Shaping a nanobody against a sea star fibrinogen-like protein

A loop tyrosine, flanked by a cysteine and a histidine, is the landmark of this site on a fibrinogen C-terminal domain-containing protein from sea stars (Asteroidea). Around it lie aromatic, polar and charged side chains, mostly in loops. Every structure and binding effect described here is a computed prediction, and none has been measured.

Target sequence: MQVDCSISSTEIQPSVLVDNAWIKRSCQDFAMEGHVVSGIYTIYPTALSHGLQVYCDMETDGGGWIVIQRRQDGSVDFYRDWADYQVGFGDLSGEFWIGNDILRNLTEKGTWQLRVDLEDWDNVAVYADYGQFQVLGDKYKLWVGSYIANSTAGDSLSSHNGKYFTTKDQDNDNGVYNCAEFSKGGWWYDNCYHSNLNGMYMYYQTQGDPASDGIVWSSWKEMLSLKKSSIKIKRLLV

Starting nanobody sequence: QVQLQESGGGLVQAGGSLRLSCAASGSDLENLEVGWYRQAPGKQREFVAISWFTLTSEAGSVKGRFTISRDNAKNTVYLQMNSLEPEDTAVYYCNVKRGDTKYWGQGTQVTVSA

Computed backbone of the complex, before any changes:
Amino acid sequence: MQVDCSISSTEIQPSVLVDNAWIKRSCQDFAMEGHVVSGIYTIYPTALSHGLQVYCDMETDGGGWIVIQRRQDGSVDFYRDWADYQVGFGDLSGEFWIGNDILRNLTEKGTWQLRVDLEDWDNVAVYADYGQFQVLGDKYKLWVGSYIANSTAGDSLSSHNGKYFTTKDQDNDNGVYNCAEFSKGGWWYDNCYHSNLNGMYMYYQTQGDPASDGIVWSSWKEMLSLKKSSIKIKRLLV
Amino acid sequence: QVQLQESGGGLVQAGGSLRLSCAASGSDLENLEVGWYRQAPGKQREFVAISWFTLTSEAGSVKGRFTISRDNAKNTVYLQMNSLEPEDTAVYYCNVKRGDTKYWGQGTQVTVSA
């Protein structure tokens, strides 16, 4: 039985609606169909000519999140060149960066929200929510805004709004020195950062000393390096 | 090559205050990670405070009592130490990280009497 949404004109062109309704363009489309298991899904974003494998978080805050970054155990080196950050690296089932080209393409159209989930070495978890997220242009300029004040992690990303992405071999930051070389990562640096989630993974035995190059969300734990992070995006339905 | 000279240590009664200074030469401190560490007799060196650009952190045992600051025009790092306790007795070292290389001062003795 074919069931359509409310139709004001009493007629729906089946080929247009059926074609669009069957295409899963994001993790949210799977979540809306009742998928509740987090894992790897294939989506078909409008901005890409092919399917894209992503990790969907179906459990956090209503599910439907595309995970774009994860840190948990130090298994993947994040001190990478520009080319690696463009294409992405790591393992969707472990630590990874989705890729700046993918981020730009995914956020090209529509309004996207961003969520950061963080965990310290005492296993305390906090989060930061943003109502606007986009990555623009050849230098992957960050557009982030609408920090949600009830977030528990504090805001360590809005100060990076409008900054370009920088890696150790491509300096686009405002600092005198390449911030990626000192911070040991790739990020939207600005002389240098208030957050550094792609920094060096510091194991528990060394976590007690703050450092400039760790996994940092300064509004929460200053320069103490974190145990886990994940960054995820979801399209805001209008 | 960065050279560091600490000063301001000495003997103080419990509850008192000291201000340590660390003057740097051979490099500007403005864009460098700077910090203070201490070593008590018979113990391993431990972290006290760090400053990097606009960010600072202090060890939990001294938070609220010690404050790191810097004066980039004088190329100097400070440690303001308030409400000193006998357990704060140690040699205090300043530290600068330039690239992958750490530079250490000679240390200055702080002794807190009961």

Numbering runs sequentially along each chain and follows no antibody scheme. The binder ends at 114, so all higher numbers belong to the target.

At the start, the binder's CDR2 loop sets Trp52 against the target's Phe182, Cys192, Tyr193, Ser212 and Met223, with Phe53 and Leu55 packing nearby. In CDR1, Asn31 touches target Tyr177 and Glu33 hydrogen-bonds to Ser212. The binder's Lys63, Lys97 and Asp100 form salt bridges with Glu222, Asp213 and Lys184, respectively. Each candidate is made from the best design so far and compared with it.

What happens with Asn31→Ser + Thr54→His, one mutation in CDR1 and one in CDR2?

Result: Predicted affinity increases, and both mutations are carried forward. Thr54 only grazes the target's His194, whereas His54 packs against it and hydrogen-bonds to it and to the Tyr193 backbone. Ser31 keeps the contact with target Tyr177 and adds Phe182. Elsewhere, binder Tyr37 gains a hydrogen bond to Asp209. Since the mutations arrive together, neither can take the credit alone.

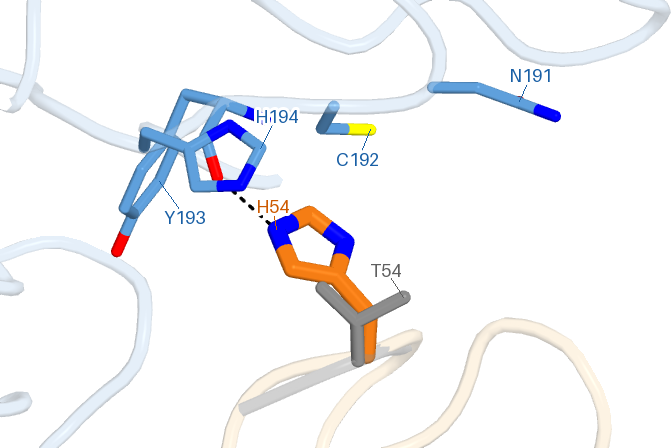
Thr54→His is shown beside target Tyr193 and His194, with the old side chain gray, the new one orange and the target's residues blue. Dashes in these pictures mark polar contacts in a single prediction; a bond that most other predictions lack is treated as absent in the text.

How does Phe53→Thr, in CDR2, fare?

Result: It is computed to be strongly unfavorable. The phenyl ring lies against the target's Tyr177, Phe182, Asn191 and Cys192, while threonine merely brushes the last two. A short, polar side chain probably cannot cover this partly aromatic surface.

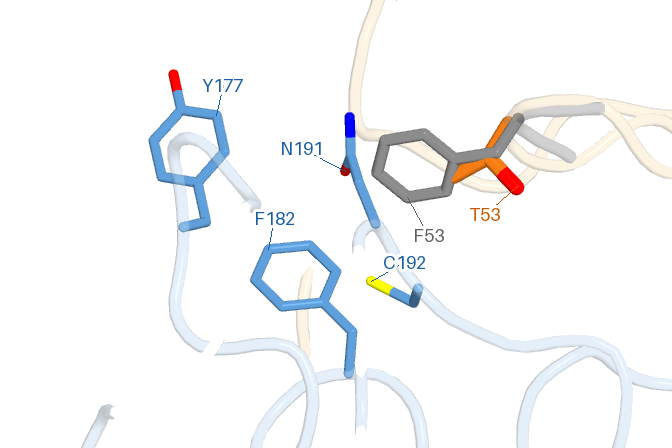
Phe53→Thr is shown with target Tyr177, Phe182, Asn191 and Cys192.

What would you expect from Ser31→Arg, in CDR1?

Result: Predicted affinity decreases. Arginine still meets target Tyr177 but loses serine's contact with Phe182, and binder Tyr37 lets go of Asp209. A long, charged chain may fit less well beside these rings than a compact one.

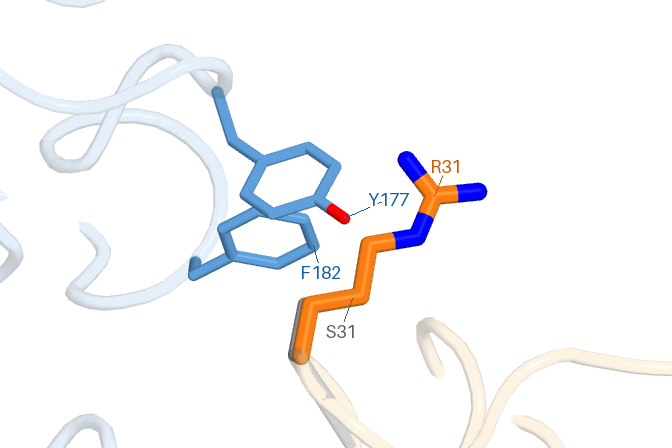
Ser31→Arg is shown with target Tyr177 and Phe182.

And Glu30→Asn + Leu55→Tyr, which changes both CDR1 and CDR2?

Result: The pair is computed to be highly unfavorable. In the best design so far, Glu30 hydrogen-bonds to target Tyr177 and Leu55 rests against Tyr193 and Met223. The candidate cannot be placed reliably on the target, so there are no new contacts to explain the loss or assign it to either mutation.

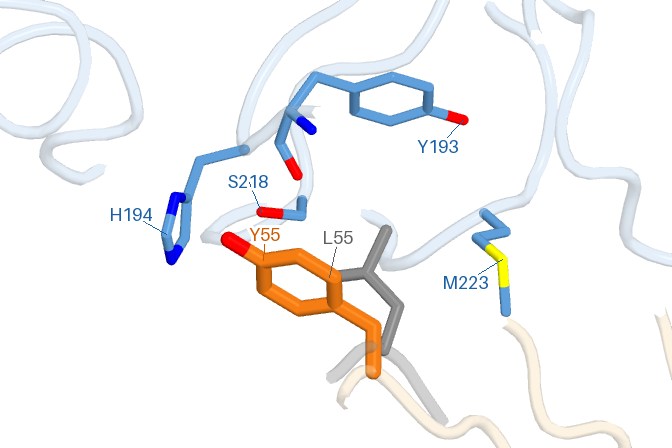
Leu55→Tyr is laid onto the earlier design's pose, near target Tyr193, His194, Ser218 and Met223.

What does His54→Tyr do in CDR2?

Result: Predicted affinity goes down. Tyrosine keeps the hydrogen bond to the target's Tyr193 backbone and packs against Tyr193 and His194, but the hydrogen bond to His194 disappears. This suggests that histidine's ring nitrogens supply a polar match that extra packing does not replace.

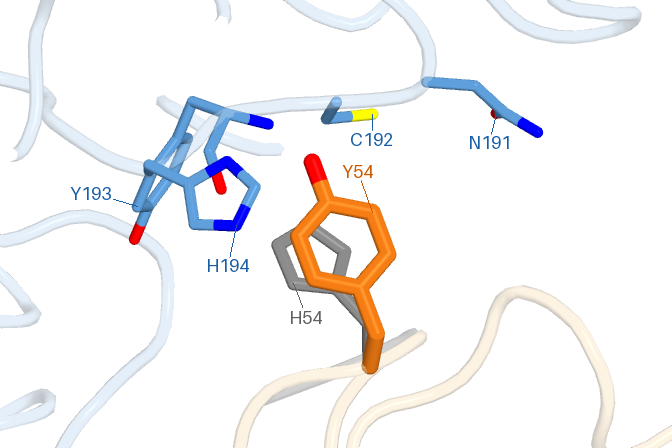
His54→Tyr is shown with target Asn191, Cys192, Tyr193 and His194.

Which way does Trp52→Phe, also in CDR2, move the prediction?

Result: The mutation is computed to be favorable and joins the best design so far. Phenylalanine reaches the same target residues as tryptophan: Phe182, Cys192, Tyr193, Ser212 and Met223. Elsewhere on the binder, Leu55 gains contact with Ser218, Ser57 hydrogen-bonds to the Met223 backbone and Asp100 pairs with Lys184, although Tyr37 loses Asp209. The smaller ring may fill the same space while letting its neighbors settle.

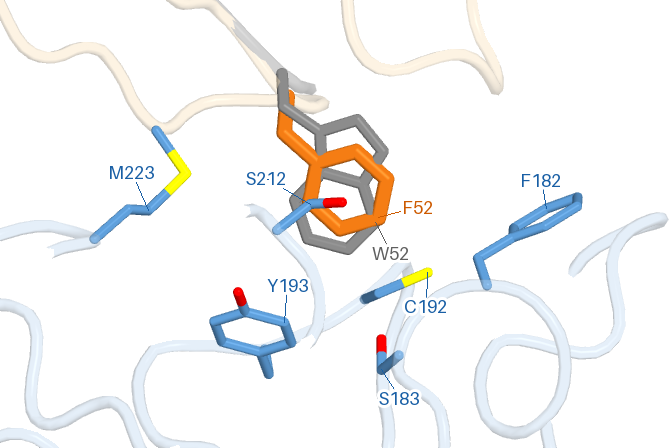
Trp52→Phe is shown among target Phe182, Cys192, Tyr193, Ser212 and Met223.

What about Leu55→Phe, farther along the same loop?

Result: Predicted affinity decreases sharply. The ring keeps leucine's contacts with target Ser218 and Met223 but trades Tyr193 for Glu222. Next door, binder His54 loses its hydrogen bonds to Tyr193 and His194, so the added bulk seems to disturb this stretch of the loop.

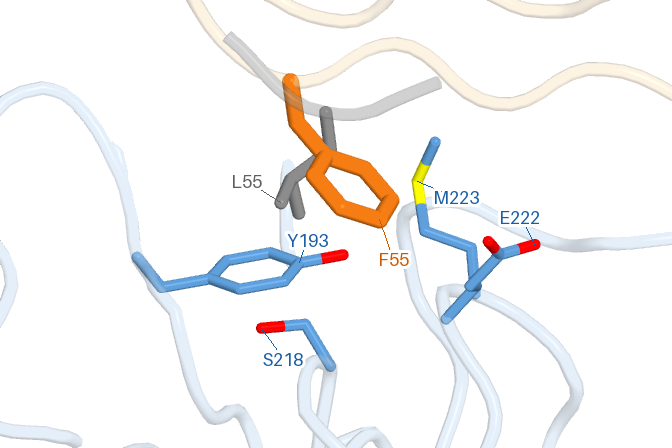
Leu55→Phe is shown with target Tyr193, Ser218, Glu222 and Met223.

How would you judge Ser31→His + Phe52→Val?

Result: This candidate is computed to be very unfavorable. His31 touches the target's Val176 and Tyr177 but misses Phe182. Val52 retains Phe182, Ser212 and Met223, yet falls short of Cys192 and Tyr193. Each mutation gives up an aromatic partner, and either could contribute to the loss.

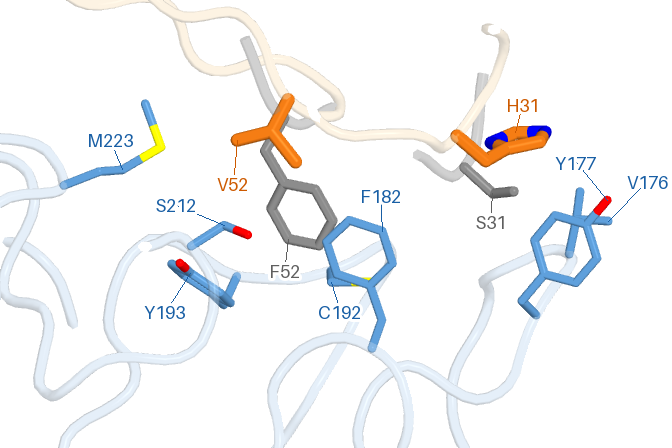
Ser31→His and Phe52→Val are shown with target Val176, Tyr177, Phe182, Cys192 and Tyr193.

What follows from Glu33→Asp + Phe52→Leu, in CDR1 and CDR2?

Result: There is a large decrease in predicted affinity. Aspartate shortens the side chain that hydrogen-bonds to target Ser212, and leucine replaces the ring that meets Phe182 and Tyr193. Charge and hydrophobic character are preserved, so reach and shape may matter, but no trustworthy bound structure emerges to test that idea.

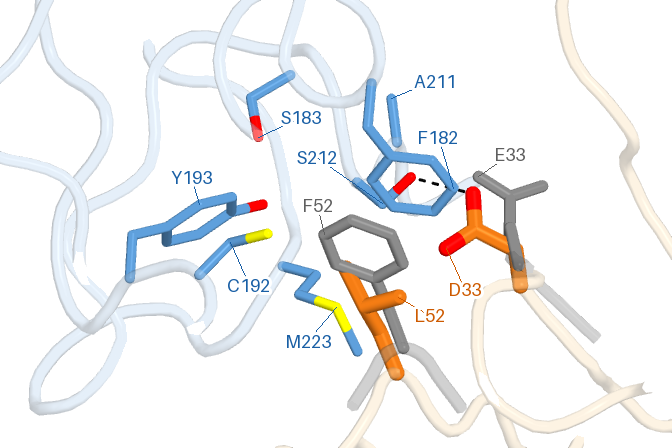
Glu33→Asp and Phe52→Leu are shown with target Phe182, Tyr193, Ala211 and Ser212.

Where does Phe52→Ser leave the design?

Result: The change is computed to be strongly unfavorable. Serine touches target Phe182 and Met223 but loses Cys192, Tyr193 and Ser212, and binder Ser31 also parts from Phe182. This single mutation isolates position 52, where a small polar group probably leaves much of the ring's space empty.

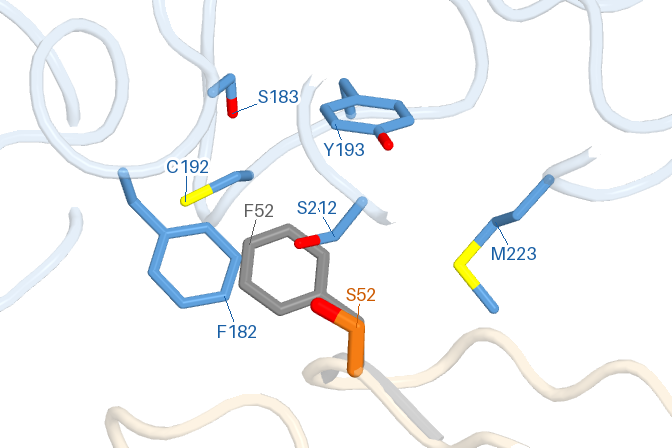
Phe52→Ser is shown among target Phe182, Cys192, Tyr193, Ser212 and Met223.

What do you make of Phe52→Leu + Thr56→Leu, both in CDR2?

Result: Predicted affinity drops steeply. Before the change, Thr56 makes only glancing contact with target Glu222 and Met223. Afterward, the binder's placement is too uncertain for contacts to be read. Both candidates containing Leu52 behave this way, which makes it a suspect, though neither tests it alone.

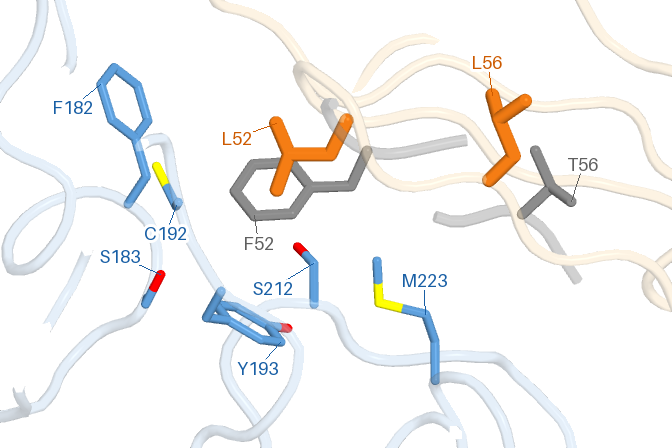
Phe52→Leu and Thr56→Leu are shown with target Phe182, Cys192, Tyr193 and Met223.

How does the interface respond to Glu33→Arg, in CDR1?

Result: The charge reversal is computed to be highly unfavorable. Glutamate hydrogen-bonds to the side chain and backbone of target Ser212. Arginine still touches Ser212 but bonds to the Pro210 backbone instead. The binder's Tyr37 and Lys102 gain polar contacts with Asp209, while Phe52 loses Cys192 and Phe53 loses Phe182. The new interactions apparently cannot repay the lost bonds and aromatic packing.

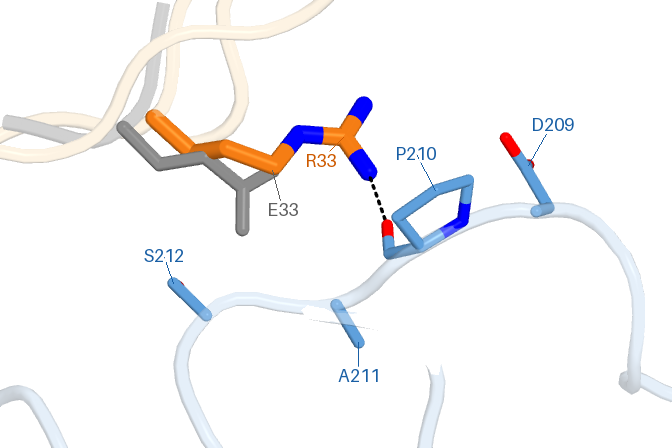
Glu33→Arg is shown with target Asp209, Pro210, Ala211 and Ser212.

What is the effect of Ser31→Tyr + Ile50→His, in CDR1 and CDR2?

Result: Predicted affinity decreases greatly. Like histidine before it, Tyr31 meets target Val176 and Tyr177 and misses Phe182. His50 keeps isoleucine's contact with Pro210 but exchanges Ala211 for Met223, and binder Ser57 loses its bond to the Met223 backbone. Bulk at 31 is again a plausible cost, but its share cannot be separated from that of His50.

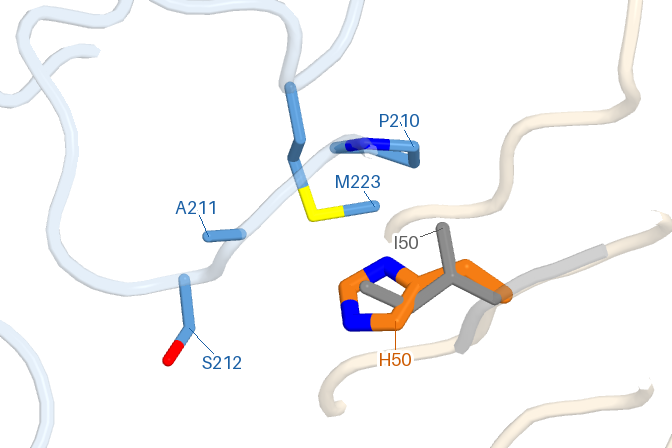
Ile50→His is shown with target Pro210, Ala211, Ser212 and Met223.

What comes of Phe52→Lys, in CDR2?

Result: This mutation is computed to be very unfavorable. Lysine hydrogen-bonds to target Ser212 and the Phe182 backbone, but of the ring's packing partners it keeps only Ser212. Binder Phe53 also loses Asn191. A flexible, charged chain seems a poor substitute for a flat ring in these largely nonpolar surroundings, even when it finds hydrogen bonds.

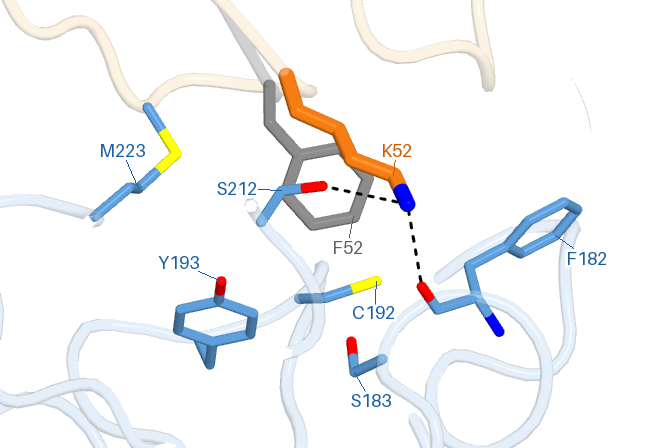
Phe52→Lys is shown among target Phe182, Cys192, Tyr193, Ser212 and Met223.

What would you predict for Ser31→Pro?

Result: Predicted affinity increases, and Pro31 is carried forward. Proline touches target Tyr177 and Phe182, just as serine does. Around it the binder's packing shifts: Leu32 gains Phe182 and Ile50 gains Met223, while Phe53 leaves Tyr177 and Phe182 and Ser57 loses its bond to Met223. Proline's compact ring may hold CDR1 in a suitable shape, although this mix of gains and losses does not settle the reason.

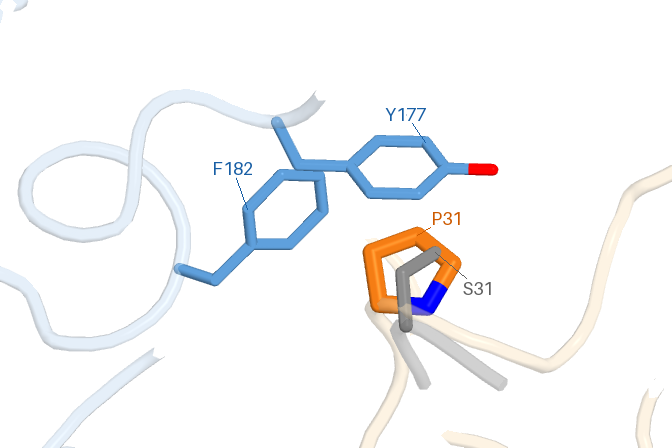
Ser31→Pro is shown with target Tyr177 and Phe182.

How does Glu33→Arg + Glu58→Tyr, in CDR1 and CDR2, turn out?

Result: Predicted affinity decreases. Arg33 again swaps the hydrogen bonds to target Ser212 for one to the Pro210 backbone, and binder Phe52 again loses Cys192 as Tyr37 and Lys102 engage Asp209. Position 58 only skims target Glu222 with either side chain. Given its effect alone, Arg33 is the likelier cause.

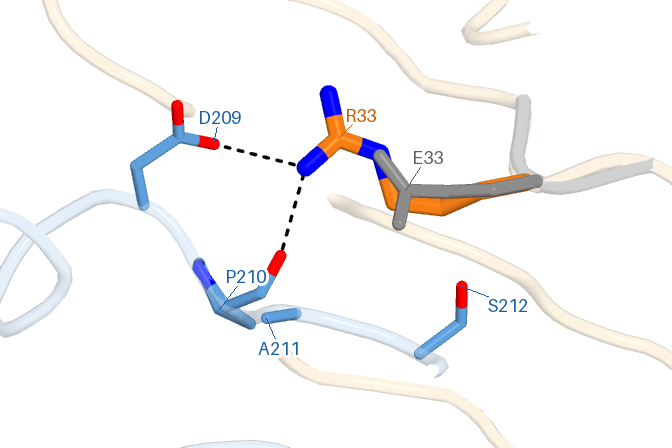
Glu33→Arg is shown beside target Asp209, Pro210, Ala211 and Ser212.

What happens when Phe52→Tyr adds a hydroxyl to the ring?

Result: Predicted affinity is essentially unchanged, and Phe52 stays. Both rings lie against target Phe182, Cys192, Tyr193 and Ser212, and tyrosine also hydrogen-bonds to the side chain and backbone of Ser183. Those bonds may only repay the cost of taking the hydroxyl out of water.

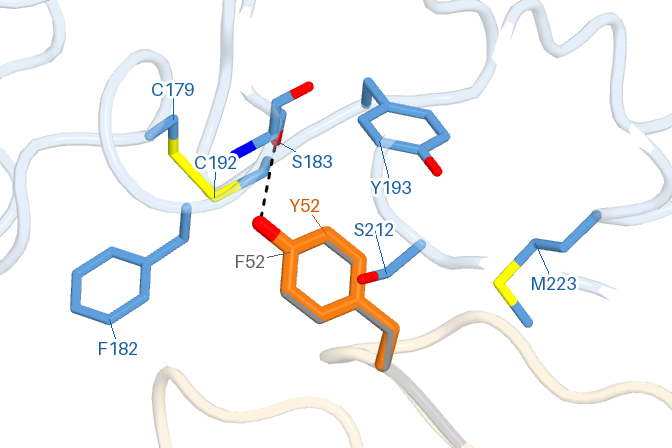
Phe52→Tyr is shown among target Phe182, Ser183, Cys192, Tyr193 and Ser212.

The best design overall differs from the start by Asn31→Pro + Trp52→Phe + Thr54→His. Its predicted affinity is far higher than the starting nanobody's, and its interface is modelled with confidence.

Final nanobody sequence: QVQLQESGGGLVQAGGSLRLSCAASGSDLEPLEVGWYRQAPGKQREFVAISFFHLTSEAGSVKGRFTISRDNAKNTVYLQMNSLEPEDTAVYYCNVKRGDTKYWGQGTQVTVSA

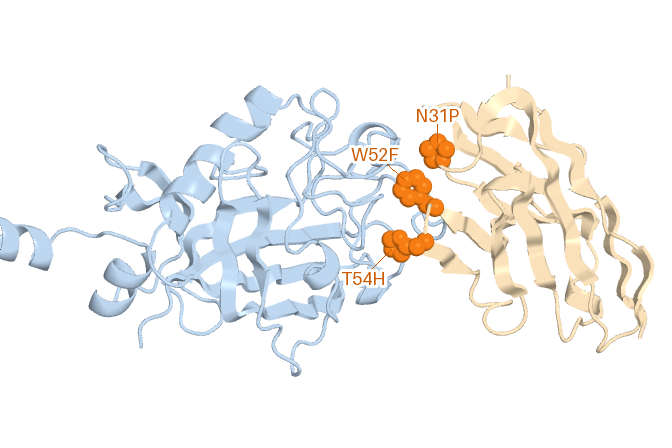
The whole final complex is shown with the target pale blue, the binder pale orange and the side chains that differ from the start as orange spheres.

So what does this target want from a binder? The predictions favor an interface centered on CDR2. Position 52 needs an aromatic ring against target Phe182, Cys192 and Tyr193, with phenylalanine ahead of tryptophan and about level with tyrosine. Beside it, they favor a phenyl ring at 53 over Asn191 and Cys192, a histidine at 54 that hydrogen-bonds to Tyr193 and His194, and a leucine at 55 against Tyr193 and Met223. In CDR1, they favor a compact residue at 31, proline best of those tried, touching both Tyr177 and Phe182, and a glutamate at 33 bonded to Ser212. The binder's Phe47 and Ile50 rest against Pro210, and Lys63 and Lys97 keep their salt bridges, though no candidate isolates their contributions.

The predictions argue against small or charged side chains at 52, a short polar one at 53, bulky ones at 31, aromatic rings at 55 and a charge reversal at 33. At this site, a new hydrogen bond or salt bridge is unlikely to raise predicted affinity if it costs the ring's packing at position 52.